The target is a carboxymuconolactone decarboxylase-like domain-containing protein from Gammaproteobacteria: MKHIPLLEKDDIEDPEFKEFWENYRFDLALFHVWAHVPKAFKAYTAFNRTIWEEEEDGFPMLLKEMAVVQASVLGNSSYEWGNHGASMVRRGGTQEQLDALIAGEADSDLFDDTEKLVIKFATEVVIDAKPSEETLTAMAELYSNKQISQLVWAICAYMTNSRFANLGGCELGDDEDYGMFSLGRKT

The starting binder is a nanobody (VHH): QLQLQESGPGLVKPSETLSLTCTVSGGSIRGDNDFSSWIRQPPGKGLEWIGHINYGGKAVYNPSLENRVTISVDTSKNQFSLKLSSVTAADTAVYYCARERDEGGGVLFLDYRGQGTLVTVSS

The predicted pose of the binder on its target:
């Protein structure tokens, strides 16, 4: 068995969960991996929406996407770096920056000092399980504890999401079938 | 509730520029997760995504149309517009303005659409 199966809505036996999912406003390939555990599905979809809610005093959204892309590349999930890479570019990143992250060239001249710091922070959280004292100190000079915590929530969520995508065999482009307006473009 | 309304000429001559405006009411076009979009449906065919723009003015276009398309936004009027140059009969379609939203998955979903306006390209 290479992957666990993607669960289909028609195969849901629990009528309350089936109704919940059928009435959900959108669908993603990743939902079909999460759906094996209905209680977790409901809680985790609600949690993931909070990561991307706009807040005036929140961590900047473009930089959050760059960190999420980095976490997804480190998590070997073309599904996640594909979807969030496209989002990063839509939010003001460049295709060259995205290509550099995918290639593992996160310390490229394509990134400014703040972008490099955020990408380094994400890398250390993913690889070392904690930012170094130097990196955390530099982050604390620029961002509040709330903002740093929001960024760690996002990084860790996409470590989780990448692992579920891998478990279910989700790949680059799979969500084109669920969202007719996912730009109609291939990465 | 958010409402979108297309306006503009219903008839355009071949080789000329199709120009439409979308007026948004009942909400703002200024969200970081919101994209102001144009789609069209040629007679007897499916929907085709034309492109979108964020409130900061960054536009993304369908590659098949990008050499002929301009989308612009005026946040002070809560409006956005479409210009499609060098039109032919193949551009005859119902044109819709829409809002696309990223619900956190990095993929856009259409959550509001206008009623649509037929634009016919004919001499």
């Amino acid at each position: 068995m290479k992957h666990i199966p993607l669960l289909e809505k028609d195969d849901i036996e629990d009528p309350e969960f089936k109704e919940f999912w059928e009435n959900y406003r959108f669908d993603l390939a990743l939902f079909h991996v999460w759906a094996h555990v209905p209680k977790a599905f409901k809680a985790y979809t609600a949690f993931n929406r909070t990561i991307w809610e706009e807040e005036e005093d929140g961590f900047p959204m473009l930089l959050k996407e760059m960190a999420v892309v980095q976490a997804s590349v480190l998590g070997n999930s073309s599904y996640e770096w594909g979807n969030h890479g496209a989002s990063m570019v839509r939010r003001g990143g460049t295709q060259e920056q995205l290509d550099a992250l995918i290639a593992g060239e996160a310390d490229s001249d394509l990134f400014d000092d703040t972008e490099k710091l955020v990408i380094k922070f994400a890398t250390e959280v993913v690889i070392d399980a904690k930012p170094s004292e130097e990196t955390l100190t530099a982050m604390a000079e620029l961002y509040s504890n709330k903002q740093i915590s929001q960024l760690v929530w996002a990084i860790c969520a996409y470590m989780t999401n990448s692992r579920f995508a891998n478990l279910g065999g989700c790949e680059l482009g799979d969500d084109e079938d669920y969202g007719m307006f996912s730009l109609g473009r291939k990465t | 509730q958010l409402q979108l309304q297309e306006s503009g000429p219903g008839l355009v001559k071949p080789s000329e520029t199709l120009s439409l405006t979308c007026t948004v009411s009942g909400g703002s076009i200024r969200g970081d997760n919101d994209f102001s979009s144009w789609i069209r449906q040629p007679p007897g065919k499916g929907l085709e995504w034309i492109g979108h723009i964020n409130y900061g003015g960054k536009a993304v276009y369908n590659p098949s149309l990008e050499n002929r398309v301009t989308i612009s936004v005026d946040t002070s009027k809560n409006q956005f517009s479409l210009k499609l140059s060098s039109v032919t009969a193949a551009d005859t379609a119902v044109y819709y303005c829409a809002r696309e939203r990223d619900e956190g998955g990095g993929v856009l979903f259409l959550d509001y659409r206008g009623q649509g306006t037929l634009v016919t390209v004919s001499s």

The site is largely helical. The target presents basic Arg90 and Arg91, acidic Glu54 and Glu65, and nonpolar Trp52, Met61 and Val89. A loop adds Arg25, Phe26 and Leu28, and the C-terminal stretch adds Met180 to Arg185. Numbering is sequential along each chain and follows no antibody scheme. Mutations always refer to the binder.

All structures here are computed, and each effect reflects a model's assessment of the predicted interface rather than a measurement.

## Mutant 1: H52E, E103Y, G104L

In the starting binder, His52 of CDR2 grazes target Arg90. In CDR3, Glu103 forms a salt bridge with target Arg25 and rests on Phe26, while the Gly104 backbone hydrogen-bonds to target Trp52 and Tyr158. Carrying these mutations, the nanobody is probably a weaker binder than the start. It has no reliable pose, and the loss cannot be assigned to any one change.

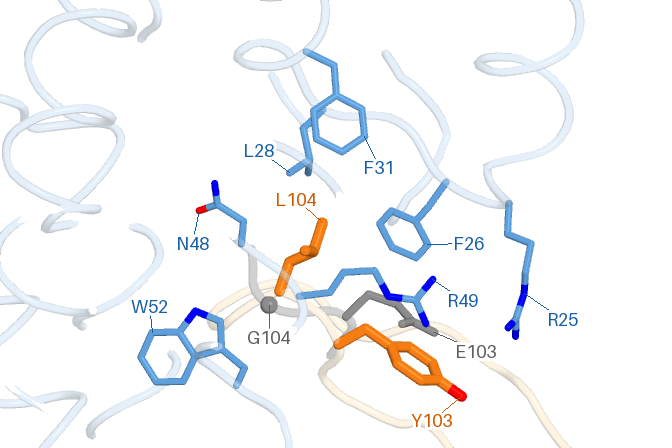
G104L and E103Y with target Arg25, Phe26 and Trp52, showing old side chains in gray, new ones in orange and target residues in blue. Throughout, dashed lines are the polar contacts of just the one model drawn; the text follows the consensus of the predictions, so the two can differ.

## Mutant 2: F109L

Phe109 of CDR3 lies against target Phe26, Leu28 and Gly179. Should F109L be adopted, the target is expected to be held about equally tightly. Leucine meets target Met180 instead, and contacts elsewhere are both gained and lost. An aromatic ring seems dispensable here, but the start remains the current lead.

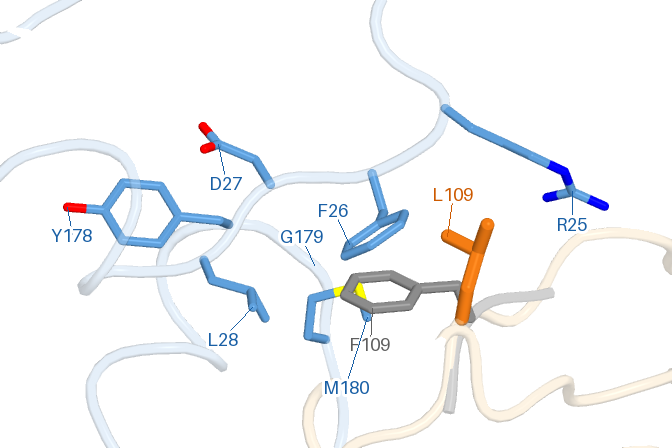
F109L with target Phe26, Leu28, Gly179 and Met180.

## Mutant 3: N33M

Asn33 of CDR1 hydrogen-bonds to target Arg91 and the backbone of target Trp52. The modelled interaction of the N33M mutant loses much strength against the current lead. No dependable pose emerges. Methionine is longer and lacks the amide, so lost hydrogen bonding is a likely cause.

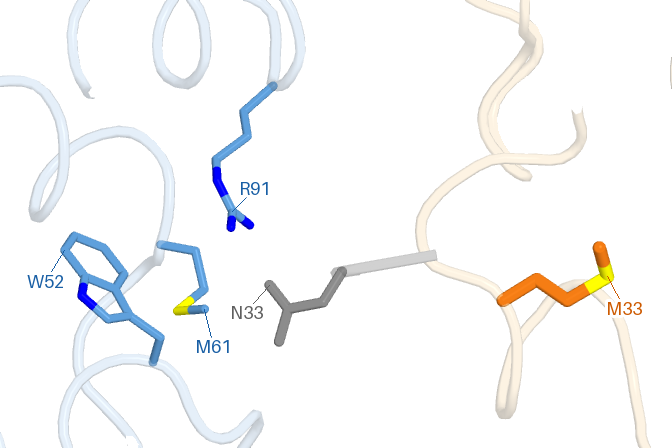
N33M laid onto the current lead's pose, with target Trp52, Met61 and Arg91.

## Mutant 4: D102N, G106R, L110S

Asp102 of CDR3 forms salt bridges with target Arg90 and Arg91 and a hydrogen bond with Ser87, although it lies near acidic Glu65. The binder's Gly106 backbone bonds to target Arg90, and its Leu110 touches target Phe181. After these mutations, predicted affinity is lower, and the pose is uncertain. Removing an acid and adding a base beside the target's arginines plausibly hurts, but no mutation is isolated.

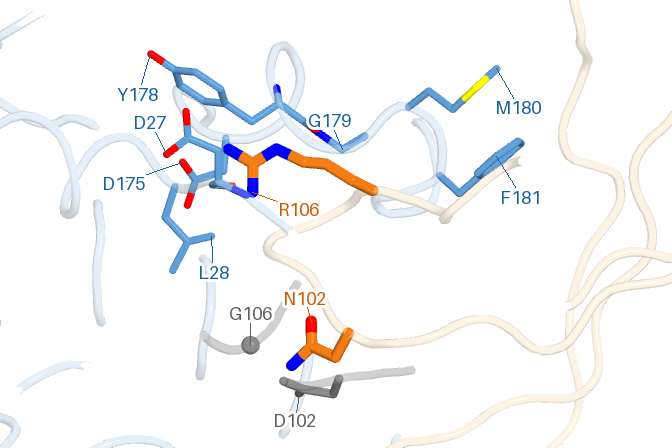
G106R and D102N laid onto the current lead's pose, with target Leu28, Asp175 and Phe181.

## Mutant 5: E103I

This mutation alone replaces the CDR3 glutamate that pairs with target Arg25 and leans on Phe26. With E103I, the nanobody probably binds more weakly than the current lead. The model cannot place it with confidence. Isoleucine can pack but cannot form a salt bridge, which suggests that the charge matters.

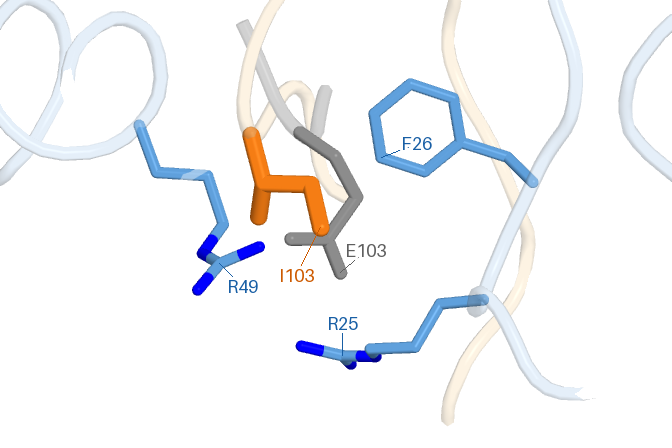
E103I with target Arg25, Phe26 and Arg49.

## Mutant 6: G105N, G106D, V107R

In CDR3, Gly105 brushes target Leu28, Asn83 and His84, the Gly106 backbone bonds to target Arg90, and Val107 contacts target Leu28, Asn83 and Ser182. Should these mutations be adopted, the target is predicted to be held far more weakly. No convincing pose remains. Replacing the glycines may distort the loop, and arginine puts a charge where valine made nonpolar contact.

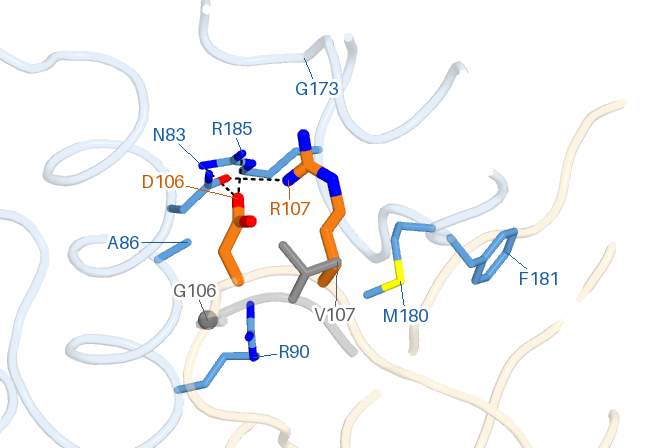
V107R and G106D with target Asn83, Arg90 and Phe181.

## Mutant 7: D32E, F109I

Asp32 of CDR1 bonds through its backbone to target Glu54 and Arg91, and lies against Glu54 despite their like charges. Binder Phe109 covers target Phe26, Leu28 and Gly179. The computed interaction of this mutant gains strength, and it becomes the current lead.

Glu32 keeps the aspartate's contacts and also reaches target Met61. Ile109 rests on target Phe26, and binder Gly104 loses its bond to target Tyr158. The longer reach of glutamate may explain the gain, though either mutation could be responsible.

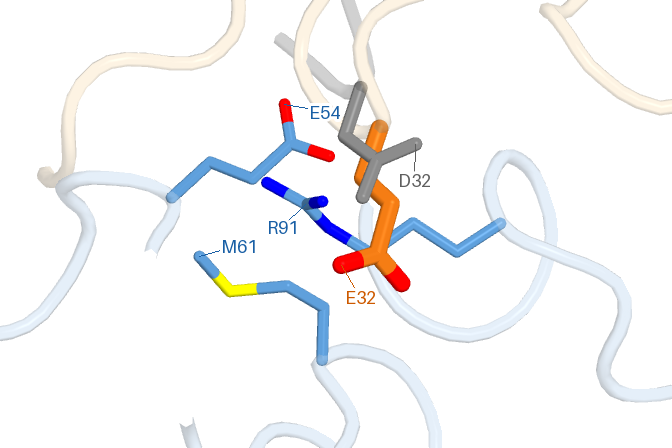
D32E with target Glu54, Met61 and Arg91.

## Mutant 8: G106S, L108Y

These CDR3 positions both engage target Arg90, Gly106 by a backbone hydrogen bond and Leu108 by packing. After the two mutations, modelled affinity is lower. Ser106 touches target Asn83 and His84 but lacks the Arg90 bond. Tyr108 lies against target Arg90 and Ser87 and hydrogen-bonds to the latter. The new contacts apparently do not make up for disturbing the original fit.

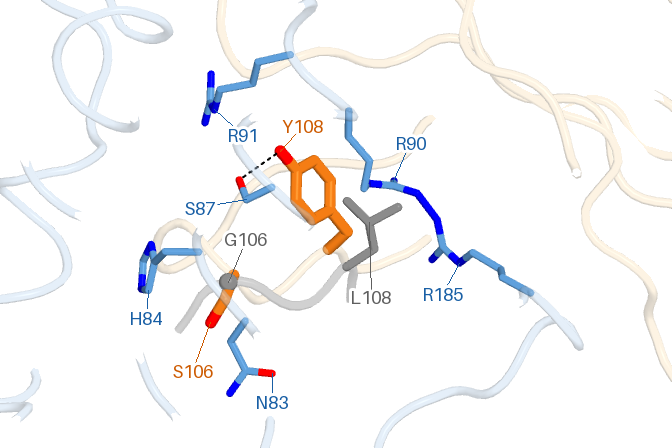
G106S and L108Y with target Asn83, His84, Ser87 and Arg90.

## Mutant 9: E103I, I109L

In the current lead, Glu103 packs and pairs with target Arg25, and Ile109 meets target Phe26. Carrying E103I and I109L, the nanobody is probably a weaker binder. Ile103 now touches Phe26, while Leu109 makes no lasting contact. As in mutant 5, the missing salt bridge is a likely cost, and the leucine may add to it.

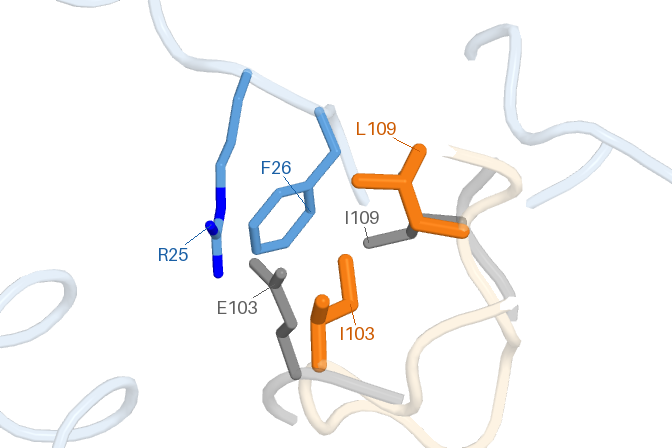
E103I and I109L with target Arg25 and Phe26.

## Mutant 10: N33S, F35R, I109V

In CDR1, Asn33 bonds to target Trp52 and Arg91, and Phe35 rests on target Arg90. Binder Ile109 contacts target Phe26. Should all three be replaced, a far weaker hold is expected. The pose is unresolved. Serine may be too short to reproduce the asparagine's bonds, and the new arginine may repel target Arg90, but the effects cannot be separated.

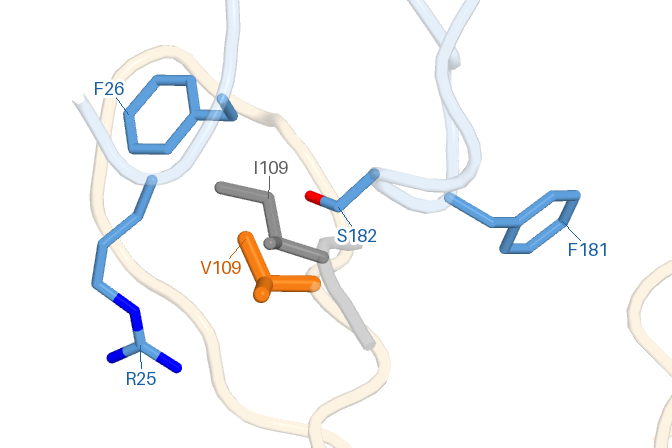
I109V with target Arg25, Phe26 and Phe181.

## Mutant 11: V60I

Val60 of CDR2 has no consistent contact with the target. The predicted interaction of the V60I mutant gains strength over the current lead, and the mutation is carried forward. Ile60 packs against target Val89 and Arg90. Its extra carbon probably closes a small gap while preserving valine's branched shape.

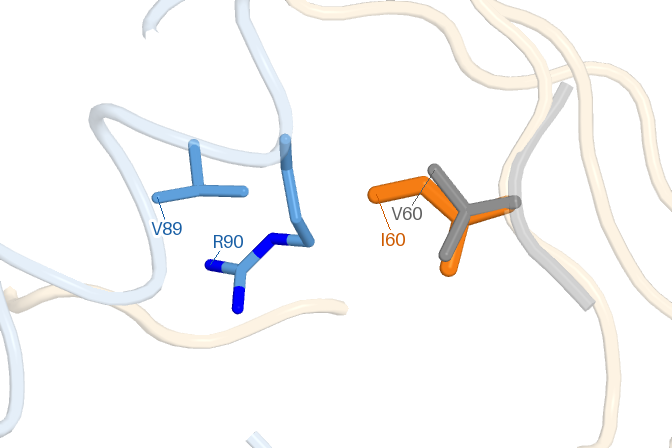
V60I with target Val89 and Arg90.

## Mutant 12: G31L, G104K

Gly31 of CDR1 only skims target Glu54, and Gly104 of CDR3 now lightly touches target Phe26 and Trp52. After G31L and G104K, computed affinity is much lower, with no trustworthy pose. Such faint contacts do not explain the loss. One or both glycines may permit a backbone shape or close approach that larger residues prevent.

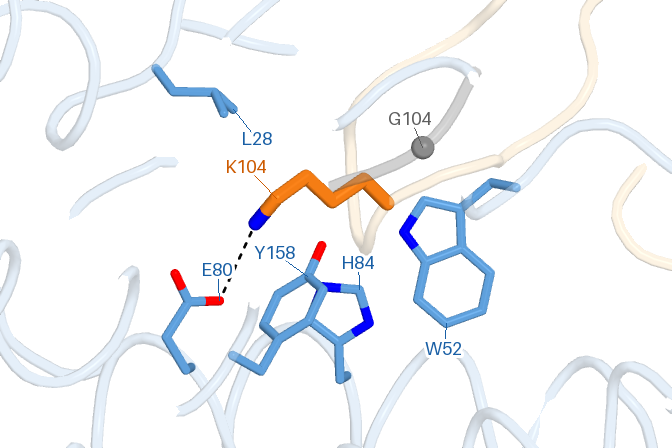
G104K with target Trp52, Glu80, His84 and Tyr158.

## Mutant 13: N33A

Alanine removes the amide with which binder Asn33 bonds to target Arg91 and the Trp52 backbone. With N33A, the nanobody probably binds far more weakly than the current lead, and the model settles on no clear pose. Small alanine and long methionine both fare badly, as does the mutant containing serine, so the amide appears to matter more than size alone.

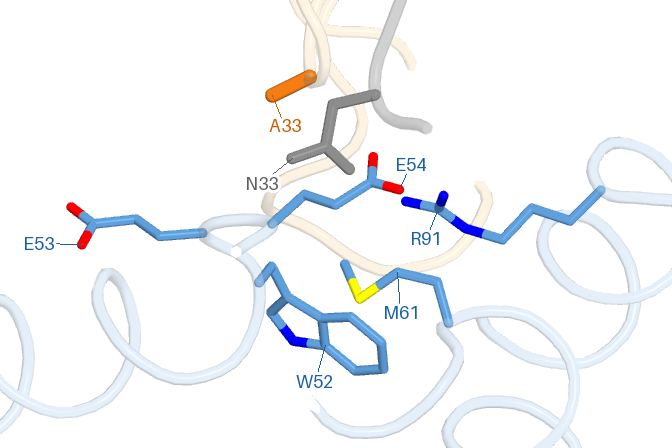
N33A with target Trp52, Glu54 and Arg91.

## Mutant 14: K58D, V107E

Lys58 of CDR2 hydrogen-bonds to the target backbone at Val89 and Gly93 and lies over Gly92. Binder Val107 now contacts target Phe26, Leu28 and Met180. Should both acids be adopted, the target is predicted to be held much more weakly. No reliable pose is found. Aspartate cannot donate hydrogen bonds to backbone carbonyls, and glutamate is poorly suited to a nonpolar patch, so either could be responsible.

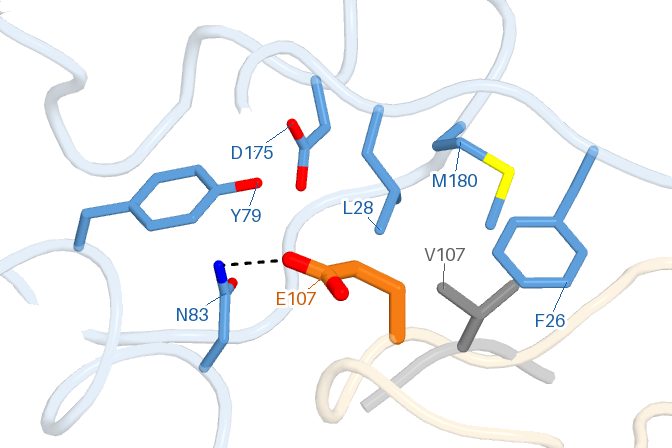
V107E with target Phe26, Leu28 and Met180.

## Mutant 15: F35Q, N54Y, L108W

All three binder residues converge on target Arg90: Phe35 and Leu108 pack against it, and Asn54 of CDR2 bonds to its backbone. The modelled interaction of this mutant loses a great deal of strength, and its placement is uncertain. Removing one ring and adding bulky rings elsewhere probably spoils the fit around the arginine.

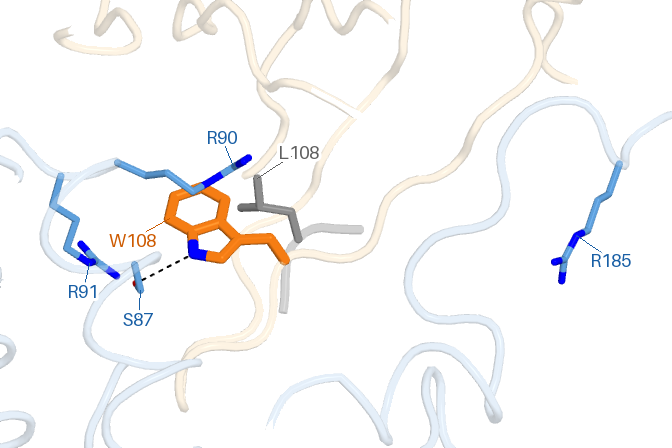
L108W with target Ser87, Arg90, Arg91 and Arg185.

## Mutant 16: E32R

Binder Glu32 bonds through its backbone to target Glu54 and Arg91, touches Glu54 and Met61, and now also bonds to the Met61 backbone. After E32R, predicted affinity is far lower, and no credible pose results. Although arginine would remove the like-charge pairing with target Glu54, it may be repelled by target Arg91 or be too large to fit. A charge has to suit all its neighbors.

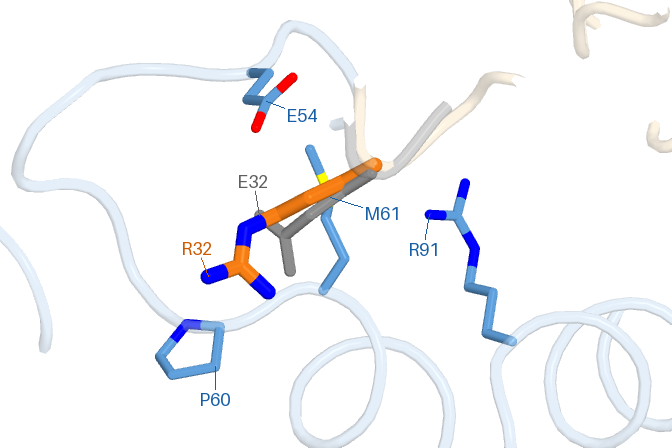
E32R laid onto the current lead's pose, with target Glu54, Met61 and Arg91.

## Mutant 17: S36W, K58R, D111I

Ser36 of CDR1 and Asp111 of CDR3 make no persistent target contact, while binder Lys58 engages target Val89, Gly92 and Gly93. Carrying these mutations, the nanobody is probably a stronger binder, and it becomes the current lead.

Arg58 preserves the lysine's contacts, Trp36 finds no stable partner on the target, and Ile111 just reaches target Arg25. The CDR3 backbone gains hydrogen bonds from Gly104 to target Trp52 and Tyr158 and from Gly105 to target Asn83, while binder Glu32, Asn54 and Val107 give up some contact. The benefit may come indirectly from a better-seated CDR3, but no single mutation can be credited.

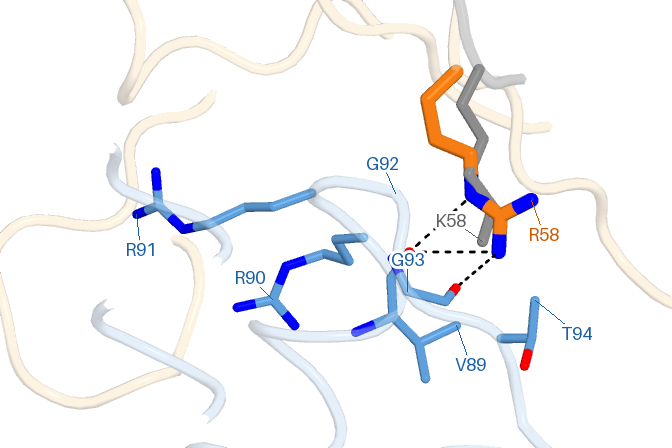
K58R with target Val89, Gly92 and Gly93.

## Mutant 18: F35W

Phe35 of CDR1 lays its ring against target Arg90. Should F35W be adopted, the target is expected to be held more weakly. Trp35 still meets Arg90, but the pose shifts and binder Glu32 loses its packing and backbone bond with target Glu54. The larger ring seems to fit only by displacing its neighbors.

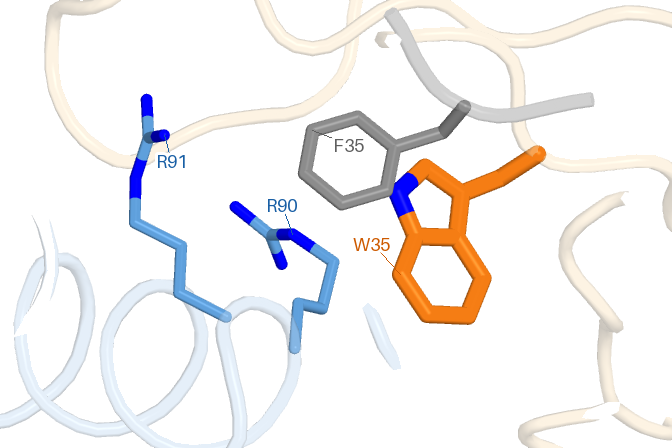
F35W with target Arg90 and Arg91.

## The final design

Mutant 17 is the best overall, carrying D32E, S36W, K58R, V60I, F109I and D111I: QLQLQESGPGLVKPSETLSLTCTVSGGSIRGENDFWSWIRQPPGKGLEWIGHINYGGRAIYNPSLENRVTISVDTSKNQFSLKLSSVTAADTAVYYCARERDEGGGVLILIYRGQGTLVTVSS

It is predicted to bind far better than the start, with moderate confidence in the modelled interface.

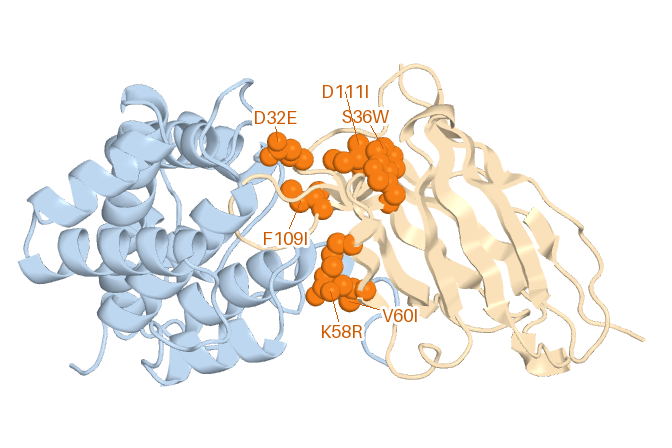
The whole final complex, with the target in pale blue, the binder in pale orange and side chains that differ from the start as orange spheres.

## What this target wants

The predictions favor a binder that surrounds target Arg90 and Arg91. On the binder, Asp102 supplies the opposing charge, and Phe35, Ile60 and Leu108 provide nonpolar packing. Isoleucine is preferred to valine at 60, and phenylalanine to tryptophan at 35. The clearest preference is for the Asn33 amide, which links target Arg91 to the Trp52 backbone.

Around this core, the favored binder has glutamate at 32, an acid at 103 for target Arg25, and a long, basic hydrogen-bond donor at 58 for the target backbone. Glycines at 104 to 106 let the CDR3 backbone bond directly to the target, and nonpolar residues at 107 and 109 cover target Leu28 and Phe26. In the final model, the binder's framework and Leu110 also meet target Leu183, and its Glu100 pairs with target Arg185, although no mutant isolates these contacts.

The predictions disfavor replacing binder Asn33, placing arginine at 32, enlarging Phe35 or removing the charge at 103. On the less direct evidence of combined mutations, they also disfavor acids at 58 and 107, bulky aromatics at 108, and side chains added to the CDR3 glycines.